# Recognition of the acetyltransferase YpeA by a minibinder

The target is the bacterial acetyltransferase YpeA: MKEWLPSANWDPVLTVRRAVPADARAIARTYVDCWRRAYAGILPASYLAGLSYEAFERHWKRTLSTGGWAFVSEVEGRIVGVASGGRSRRPRLGRGEIYVLYVDENWQGRGIGRCLFDACHYELAVRRCSGLVVWVLAANPARGFYERLGGVLADENTLEIAGVPLREVAYVWPD

The starting binder has 76 residues: MKAVVKVRSKSDEILNEFAERLEKEVPGNIEVSGPPFKPIIIVDVEDEEELEEAKKFAKKLKKELGKRKPISVEIN

This is the structural model for those sequences.
Amino acid sequence: MKEWLPSANWDPVLTVRRAVPADARAIARTYVDCWRRAYAGILPASYLAGLSYEAFERHWKRTLSTGGWAFVSEVEGRIVGVASGGRSRRPRLGRGEIYVLYVDENWQGRGIGRCLFDACHYELAVRRCSGLVVWVLAANPARGFYERLGGVLADENTLEIAGVPLREVAYVWPD
Amino acid sequence: MKAVVKVRSKSDEILNEFAERLEKEVPGNIEVSGPPFKPIIIVDVEDEEELEEAKKFAKKLKKELGKRKPISVEIN
Repeated sequence: MKEWLPSANWDPVLTVRRAVPADARAIARTYVDCWRRAYAGILPASYLAGLSYEAFERHWKRTLSTGGWAFVSEVEGRIVGVASGGRSRRPRLGRGEIYVLYVDENWQGRGIGRCLFDACHYELAVRRCSGLVVWVLAANPARGFYERLGGVLADENTLEIAGVPLREVAYVWPD
Repeated sequence: MKAVVKVRSKSDEILNEFAERLEKEVPGNIEVSGPPFKPIIIVDVEDEEELEEAKKFAKKLKKELGKRKPISVEIN
């Protein structure tokens, strides 16, 4: 027995790897659960309750089966984070974009988000996407994460979700 | 030859149905990416005749599904 660890515990091995279609259910759960937490009190509770794990599972499976990509963070076989990217929706800000980056609340603050970000950034570079864009809600306290990674505030947009007007901002990383 | 189809809807059911029907009915292959609520679907076909057929079907699907729930479809 290790002197300071219980016999049933040892340090978990955190990995970041490319997602496969079989991950779609776990990714959908992570995505929906994180969304519900992030938008609680901002979007109508009925809208958040209506988010479908099954519909997001179908979306992620299709994305990963048809040439889209994502990275997952995994601890002892359990997916605790997800990030995905691809071509930018606003090429003037950068040709690559990270569309999604979520880490399970119980696993935040451990560098997982940075590892997922770096994996996506590298993947976009391999795909020859010059420049990186991330859109995040202006009111989201996690936007400081992108600032600490060197993101520069470059644009704003207004969107509406479930009848609620929201402001989002773009952070860019020039090449 | 490729067409780029950008789709927006607040209904994840409508988004999934659009992608599923497009994949099933168009000649060639599709690739899905983009954010879950704003997918980007690339339709890859062999020639211009198939490309126009795919674009026509995507427009037909936009009209059909738009009757049920709001949907925005941009075809390039």

The site centres on a target helix bearing A55, F56, R58, H59, W60 and R62, followed by a loop containing T66 and G67. The binder meets this stretch with its first helix and second strand. Its loop around P36 reaches a group of aromatic side chains, while its third strand lies near target R89.

All structures and outcomes described here are computed, and none rests on a binding measurement. Each variant is compared with the reference, the best design up to that point.

## The second strand, the loop and the first helix

The first edit, E31P, replaces a glutamate in the binder's second strand that rests against target T66 and G67. Predicted affinity falls, and the starting design remains the reference. The variant cannot be placed on the target with confidence. Proline lacks an amide hydrogen and restricts the backbone, so it may distort the strand just where binder V32 hydrogen-bonds to the target.

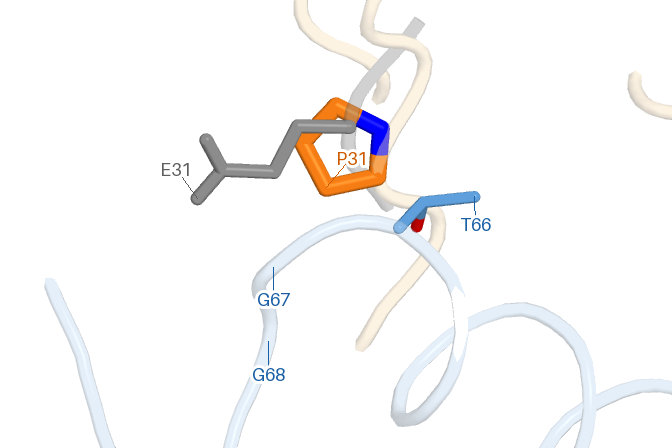
E31P is laid onto the reference pose near target T66, G67 and G68, with the old side chain gray, the new one orange and target residues blue. Only one of the repeated predictions is pictured each time, with dashes for its possible hydrogen bonds; only those that persist from model to model count as bonds in the text.

Binder P36 sits in a loop, nestled among target Y31, F56, H59, W60 and V100. Changing it to aspartate, P36D, gives a predicted loss. No reliable bound arrangement emerges. A carboxylate is costly to strip of water, and these largely nonpolar surroundings probably offer little in return.

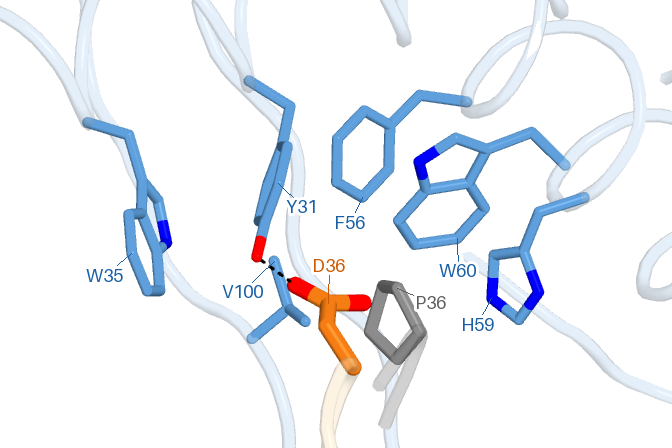
P36D is shown with target Y31, W35, F56, H59, W60 and V100.

In the binder's first helix, E20Y replaces a glutamate that lies against target R62 and forms a salt bridge with it. The variant is inferior by the score. Its position on the target is uncertain. Tyrosine can stack against arginine, but here that possibility seems a poor substitute for an opposite charge.

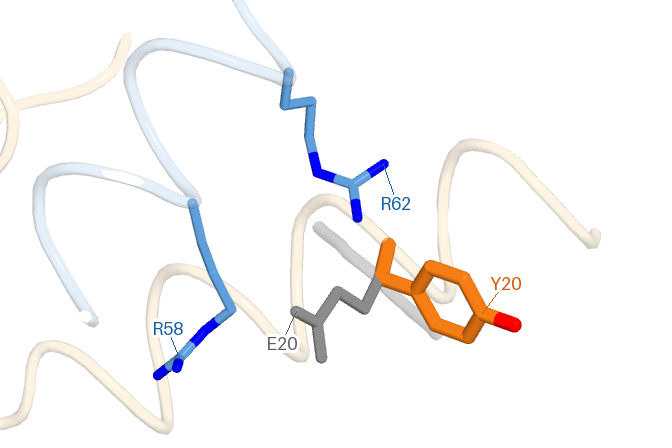
E20Y appears beside target R58 and R62.

K38R exchanges one positive side chain for another in the binder loop, where the lysine lies close to the like charge of target R89. Predicted affinity rises, and this variant becomes the reference. The arginine is still near R89 but also touches target L159. Its longer reach and broad guanidinium group plausibly add packing, even though the like charges remain neighbours.

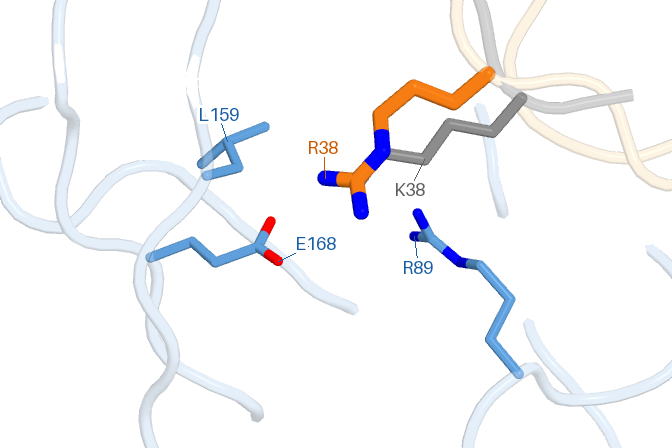
K38R is shown with target R89, L159 and E168.

## The strands and the aromatic pocket

Binder I30, in the second strand, only grazes target T66. The edit I30Y brings a large predicted loss and is not kept. The model gives no dependable complex, and so marginal a contact does not explain the result. One possibility is that the larger ring disturbs the binder's own packing.

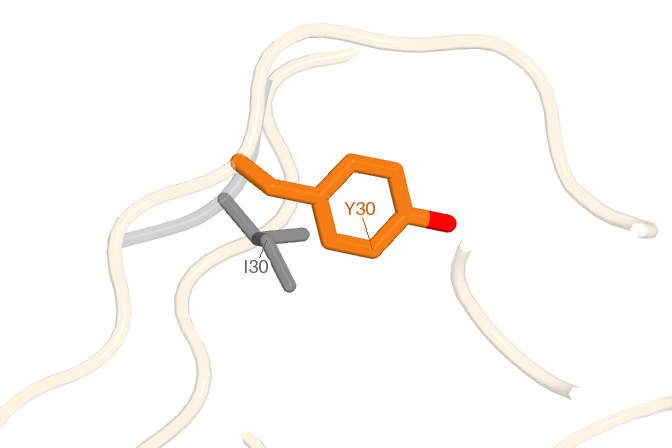
I30Y is shown alone, with no target residue close enough to be drawn.

V32I adds one carbon to a binder side chain that leans on target R62, at a position whose backbone hydrogen-bonds to target T63 and T66 in the reference. The modelled interaction gets weaker. New contacts cannot be assigned with confidence. Backbone hydrogen bonds hold the chains close here, which may leave no room for a larger residue.

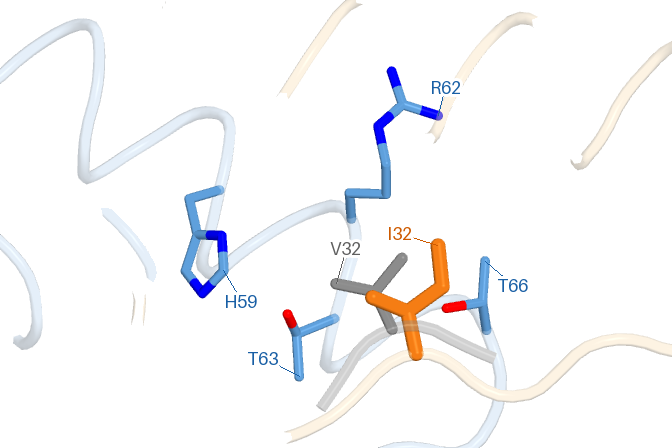
V32I is seen among target H59, R62, T63 and T66.

With P36I, a branched hydrophobic residue replaces the binder proline that contacts target Y31, F56, H59 and W60. Predicted affinity falls sharply. The variant finds no well-defined place on the target. Nonpolar character alone is apparently insufficient, and proline's compact ring or its hold on the loop's shape probably matters too.

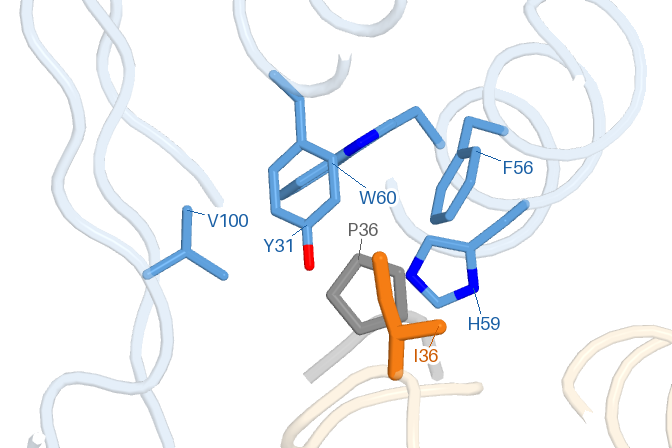
P36I is shown with target Y31, F56, H59, W60 and V100.

P36Y offers an aromatic ring to the same pocket, in place of the proline's contacts with target Y31, F56, H59 and W60. The result is a predicted loss, so proline stays. The tyrosine touches F56 and H59 but not Y31 or W60. It is probably too large to sit where proline does, suggesting again that the pocket selects for shape.

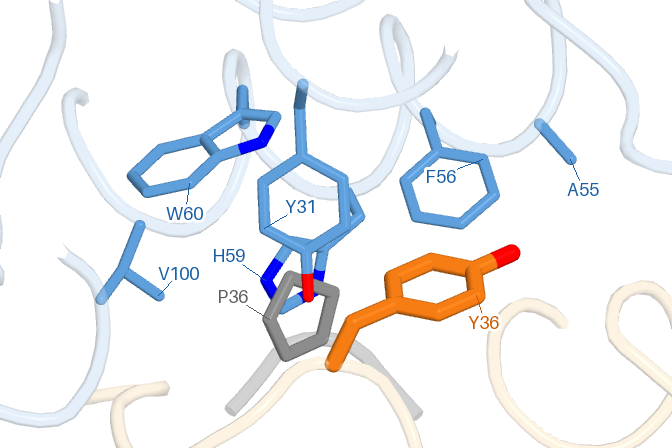
P36Y appears with target Y31, A55, F56, H59, W60 and V100.

On the binder's third strand, I40 rests on target R89 and Y99. The variant I40K is far inferior by the score. Although its bound geometry is unresolved, a likely cause is that lysine gives up a branched nonpolar surface while bringing another positive charge toward R89.

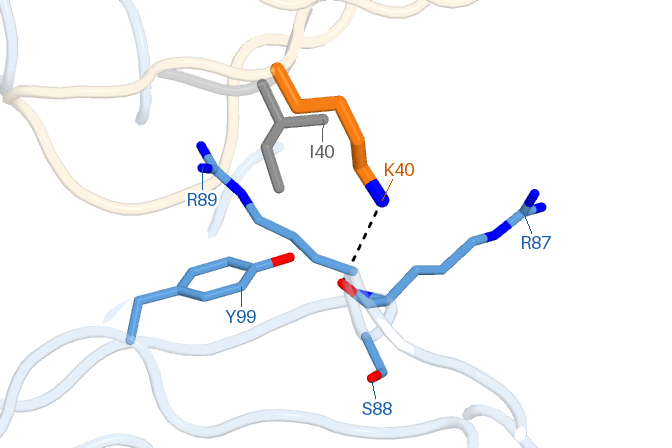
I40K is drawn with target R87, S88, R89 and Y99.

## The first helix and its surroundings

K10D reverses a charge in the loop leading into the binder's first helix, where the lysine makes only glancing contact with target G163. The predicted gain is large, and the reference now carries D10 along with R38. The backbone of D10 hydrogen-bonds to target Y47, and the residue also lies against Y47 and I161 and hydrogen-bonds to the target backbone at A162. A short hydrogen-bond acceptor seems well suited to fastening this loop. Elsewhere, binder E20 regains its packing and salt bridge with target R62, and binder P36 its contact with target V100, which suggests better seating overall.

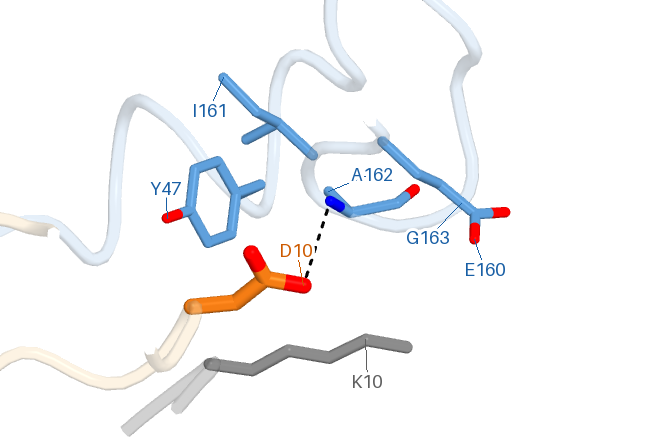
K10D is shown with target Y47, E160, I161, A162 and G163.

E23K reverses a charge farther along the binder, in the first helix, where the glutamate forms a salt bridge with target R62. The modelled interaction gets much weaker, and E23 is retained. The lysine merely brushes target T66. Binder K6 picks up a contact with target R89, but binder N16 and E20 lose their interactions with target R58, and binder P36 leaves target V100. Placing a positive charge beside R62 apparently shifts the binder well beyond the edited position.

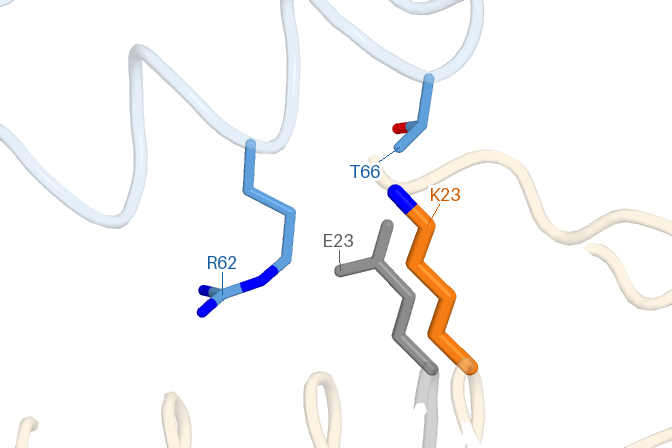
E23K appears near target R62 and T66.

On the neighbouring binder strand, V32G removes the side chain of a residue that touches target R62 and makes a backbone hydrogen bond to target T66. A large predicted loss follows. There is no trustworthy pose to inspect, but glycine cannot supply the packing and probably loosens the strand. Taken with V32I, this points to a narrow tolerance for size.

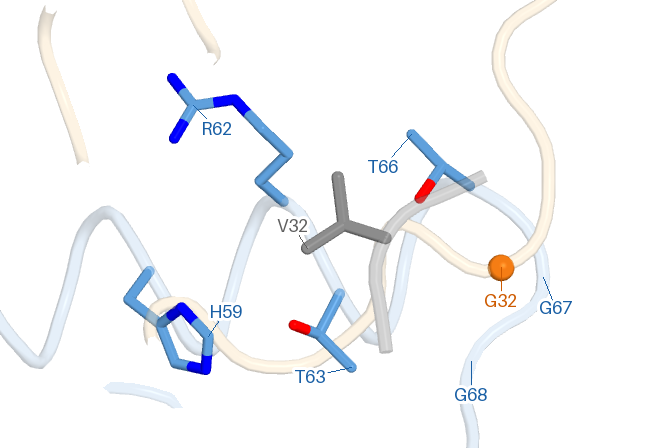
V32G is laid onto the reference pose with target H59, R62, T63, T66, G67 and G68.

Binder N16, in the first helix, hydrogen-bonds to the target backbone at A55 and H59, as well as to target R62, and lies against R58. With the edit N16W, predicted affinity falls steeply. The prediction settles on no convincing complex. Tryptophan cannot reproduce the paired donor and acceptor of a small amide, and its bulk probably crowds the two helices.

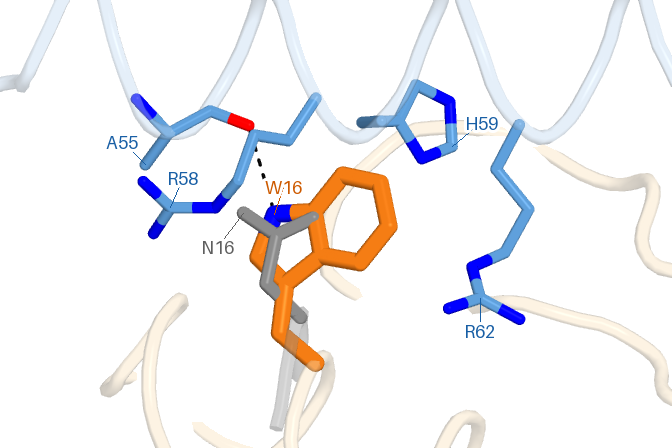
N16W is shown facing target A55, R58, H59 and R62.

D10E lengthens by one methylene the binder aspartate that engages target Y47, I161 and A162. This variant is inferior by the score, leaving D10 in place. Glutamate keeps the contact with I161 and the hydrogen bond to the A162 backbone, but loses both packing and hydrogen bonding with Y47. Since the charge is unchanged, aspartate's shorter length is probably what lets the loop engage both sides at once.

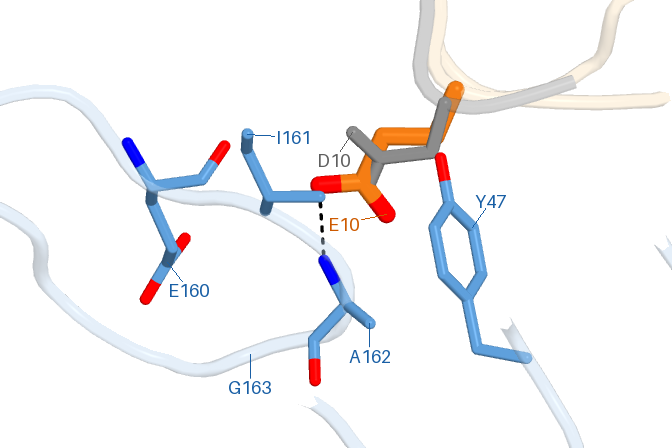
D10E is seen with target Y47, E160, I161, A162 and G163.

## Acidic positions along the target helix and loop

E31Y puts an aromatic residue on the binder's second strand, where glutamate contacts target T66 and G67. The modelled interaction becomes far weaker. The tyrosine retains T66 but loses G67. A rigid, uncharged ring may follow this loop less well than glutamate does, though the small change in contacts hardly accounts for the size of the effect.

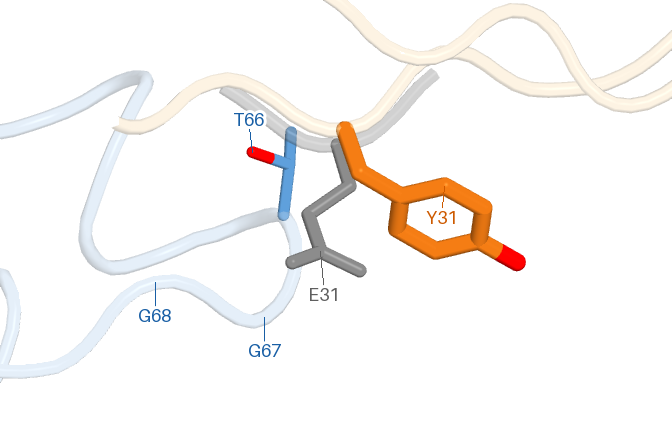
E31Y is drawn beside target T66, G67 and G68.

E23R substitutes arginine for the binder glutamate paired with target R62. By the score, the variant is far inferior. Its placement on the target is unreliable. Lysine and arginine both fare badly here, so the likely cause is their shared positive charge, which turns attraction to R62 into repulsion.

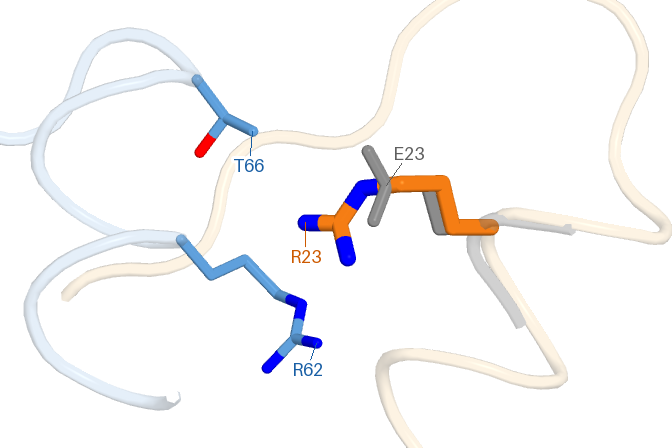
E23R is laid onto the reference pose near target R62 and T66.

E31D shortens the binder side chain that rests on target T66 and G67 while preserving its charge. Predicted affinity falls, and the reference keeps E31. Yet aspartate maintains both contacts and adds a hydrogen bond to the G67 backbone, while binder V32 gains a backbone-to-backbone hydrogen bond with target G68. These contacts do not explain the outcome, and they show that extra hydrogen bonds in a model need not mean a better design.

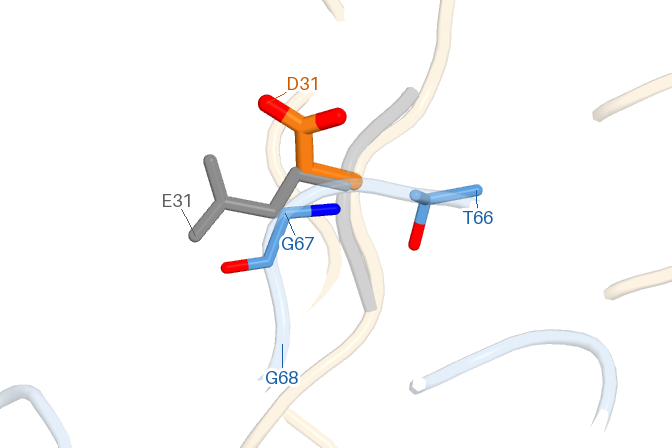
E31D appears with target T66, G67 and G68.

Near the start of the binder's first helix, D12M replaces an aspartate that hydrogen-bonds to the target backbone at S52 and touches target A55 and F56. The variant is superior by the score and becomes the reference. Methionine gives up the hydrogen bond, keeps A55 and F56, and extends to target H59. Binder E13 also comes to rest on A55, while binder F37 loses contact with target L51. A flexible nonpolar chain probably suits this largely hydrophobic patch better than a carboxylate does.

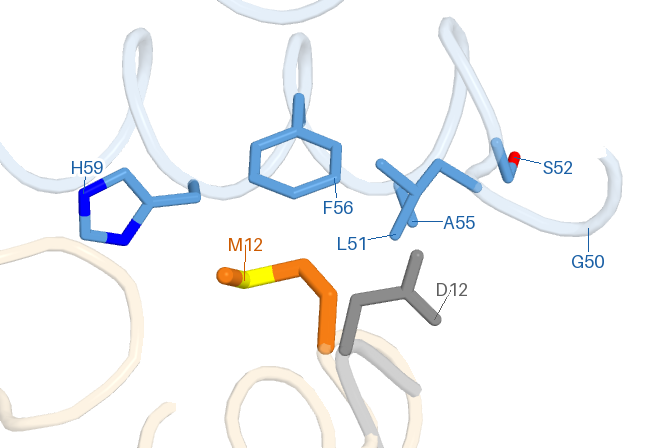
D12M is shown with target G50, L51, S52, A55, F56 and H59.

## The whole interface

The best design overall combines K38R, K10D and D12M. It is far superior to the start by the score, and its interface is predicted with confidence.

Its sequence is: MKAVVKVRSDSMEILNEFAERLEKEVPGNIEVSGPPFRPIIIVDVEDEEELEEAKKFAKKLKKELGKRKPISVEIN

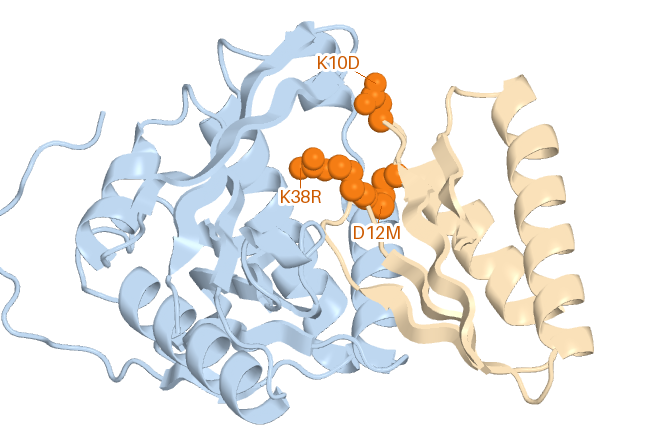
The final complex shows the target in pale blue and the binder in pale orange, with the side chains changed by K10D, D12M and K38R as orange spheres.

Along the target helix, the predictions favor a binder that changes character with the surface it covers. Nonpolar M12 suits target A55, F56 and H59, and the small amide of N16 reaches the target backbone. Binder E20 and E23 supply negative charge for target R62, with E20 also pairing with R58. Just ahead of the binder helix, a short aspartate at position 10 links target Y47 to the region around I161 and A162, and is preferred to both lysine and glutamate.

In the binder's loop and strands, the predictions favor a close match of shape. Proline is the best residue tried at position 36 for the aromatic pocket, with binder F37 alongside on target W35 and F56. The second strand does best with I30, E31 and V32, whose backbone bonds to target T66, and the third with nonpolar I40 against target Y99. Arginine is preferred to lysine at binder position 38, where in the final model it forms a salt bridge with target E168.

The predictions argue against positive charge at binder positions 23 and 40, against aromatic replacements at 16, 20, 30, 31 and 36, and against proline at 31 or glycine at 32. Even conservative edits call for care, since a single carbon added at 10 or 32, or removed at 31, lowers predicted affinity.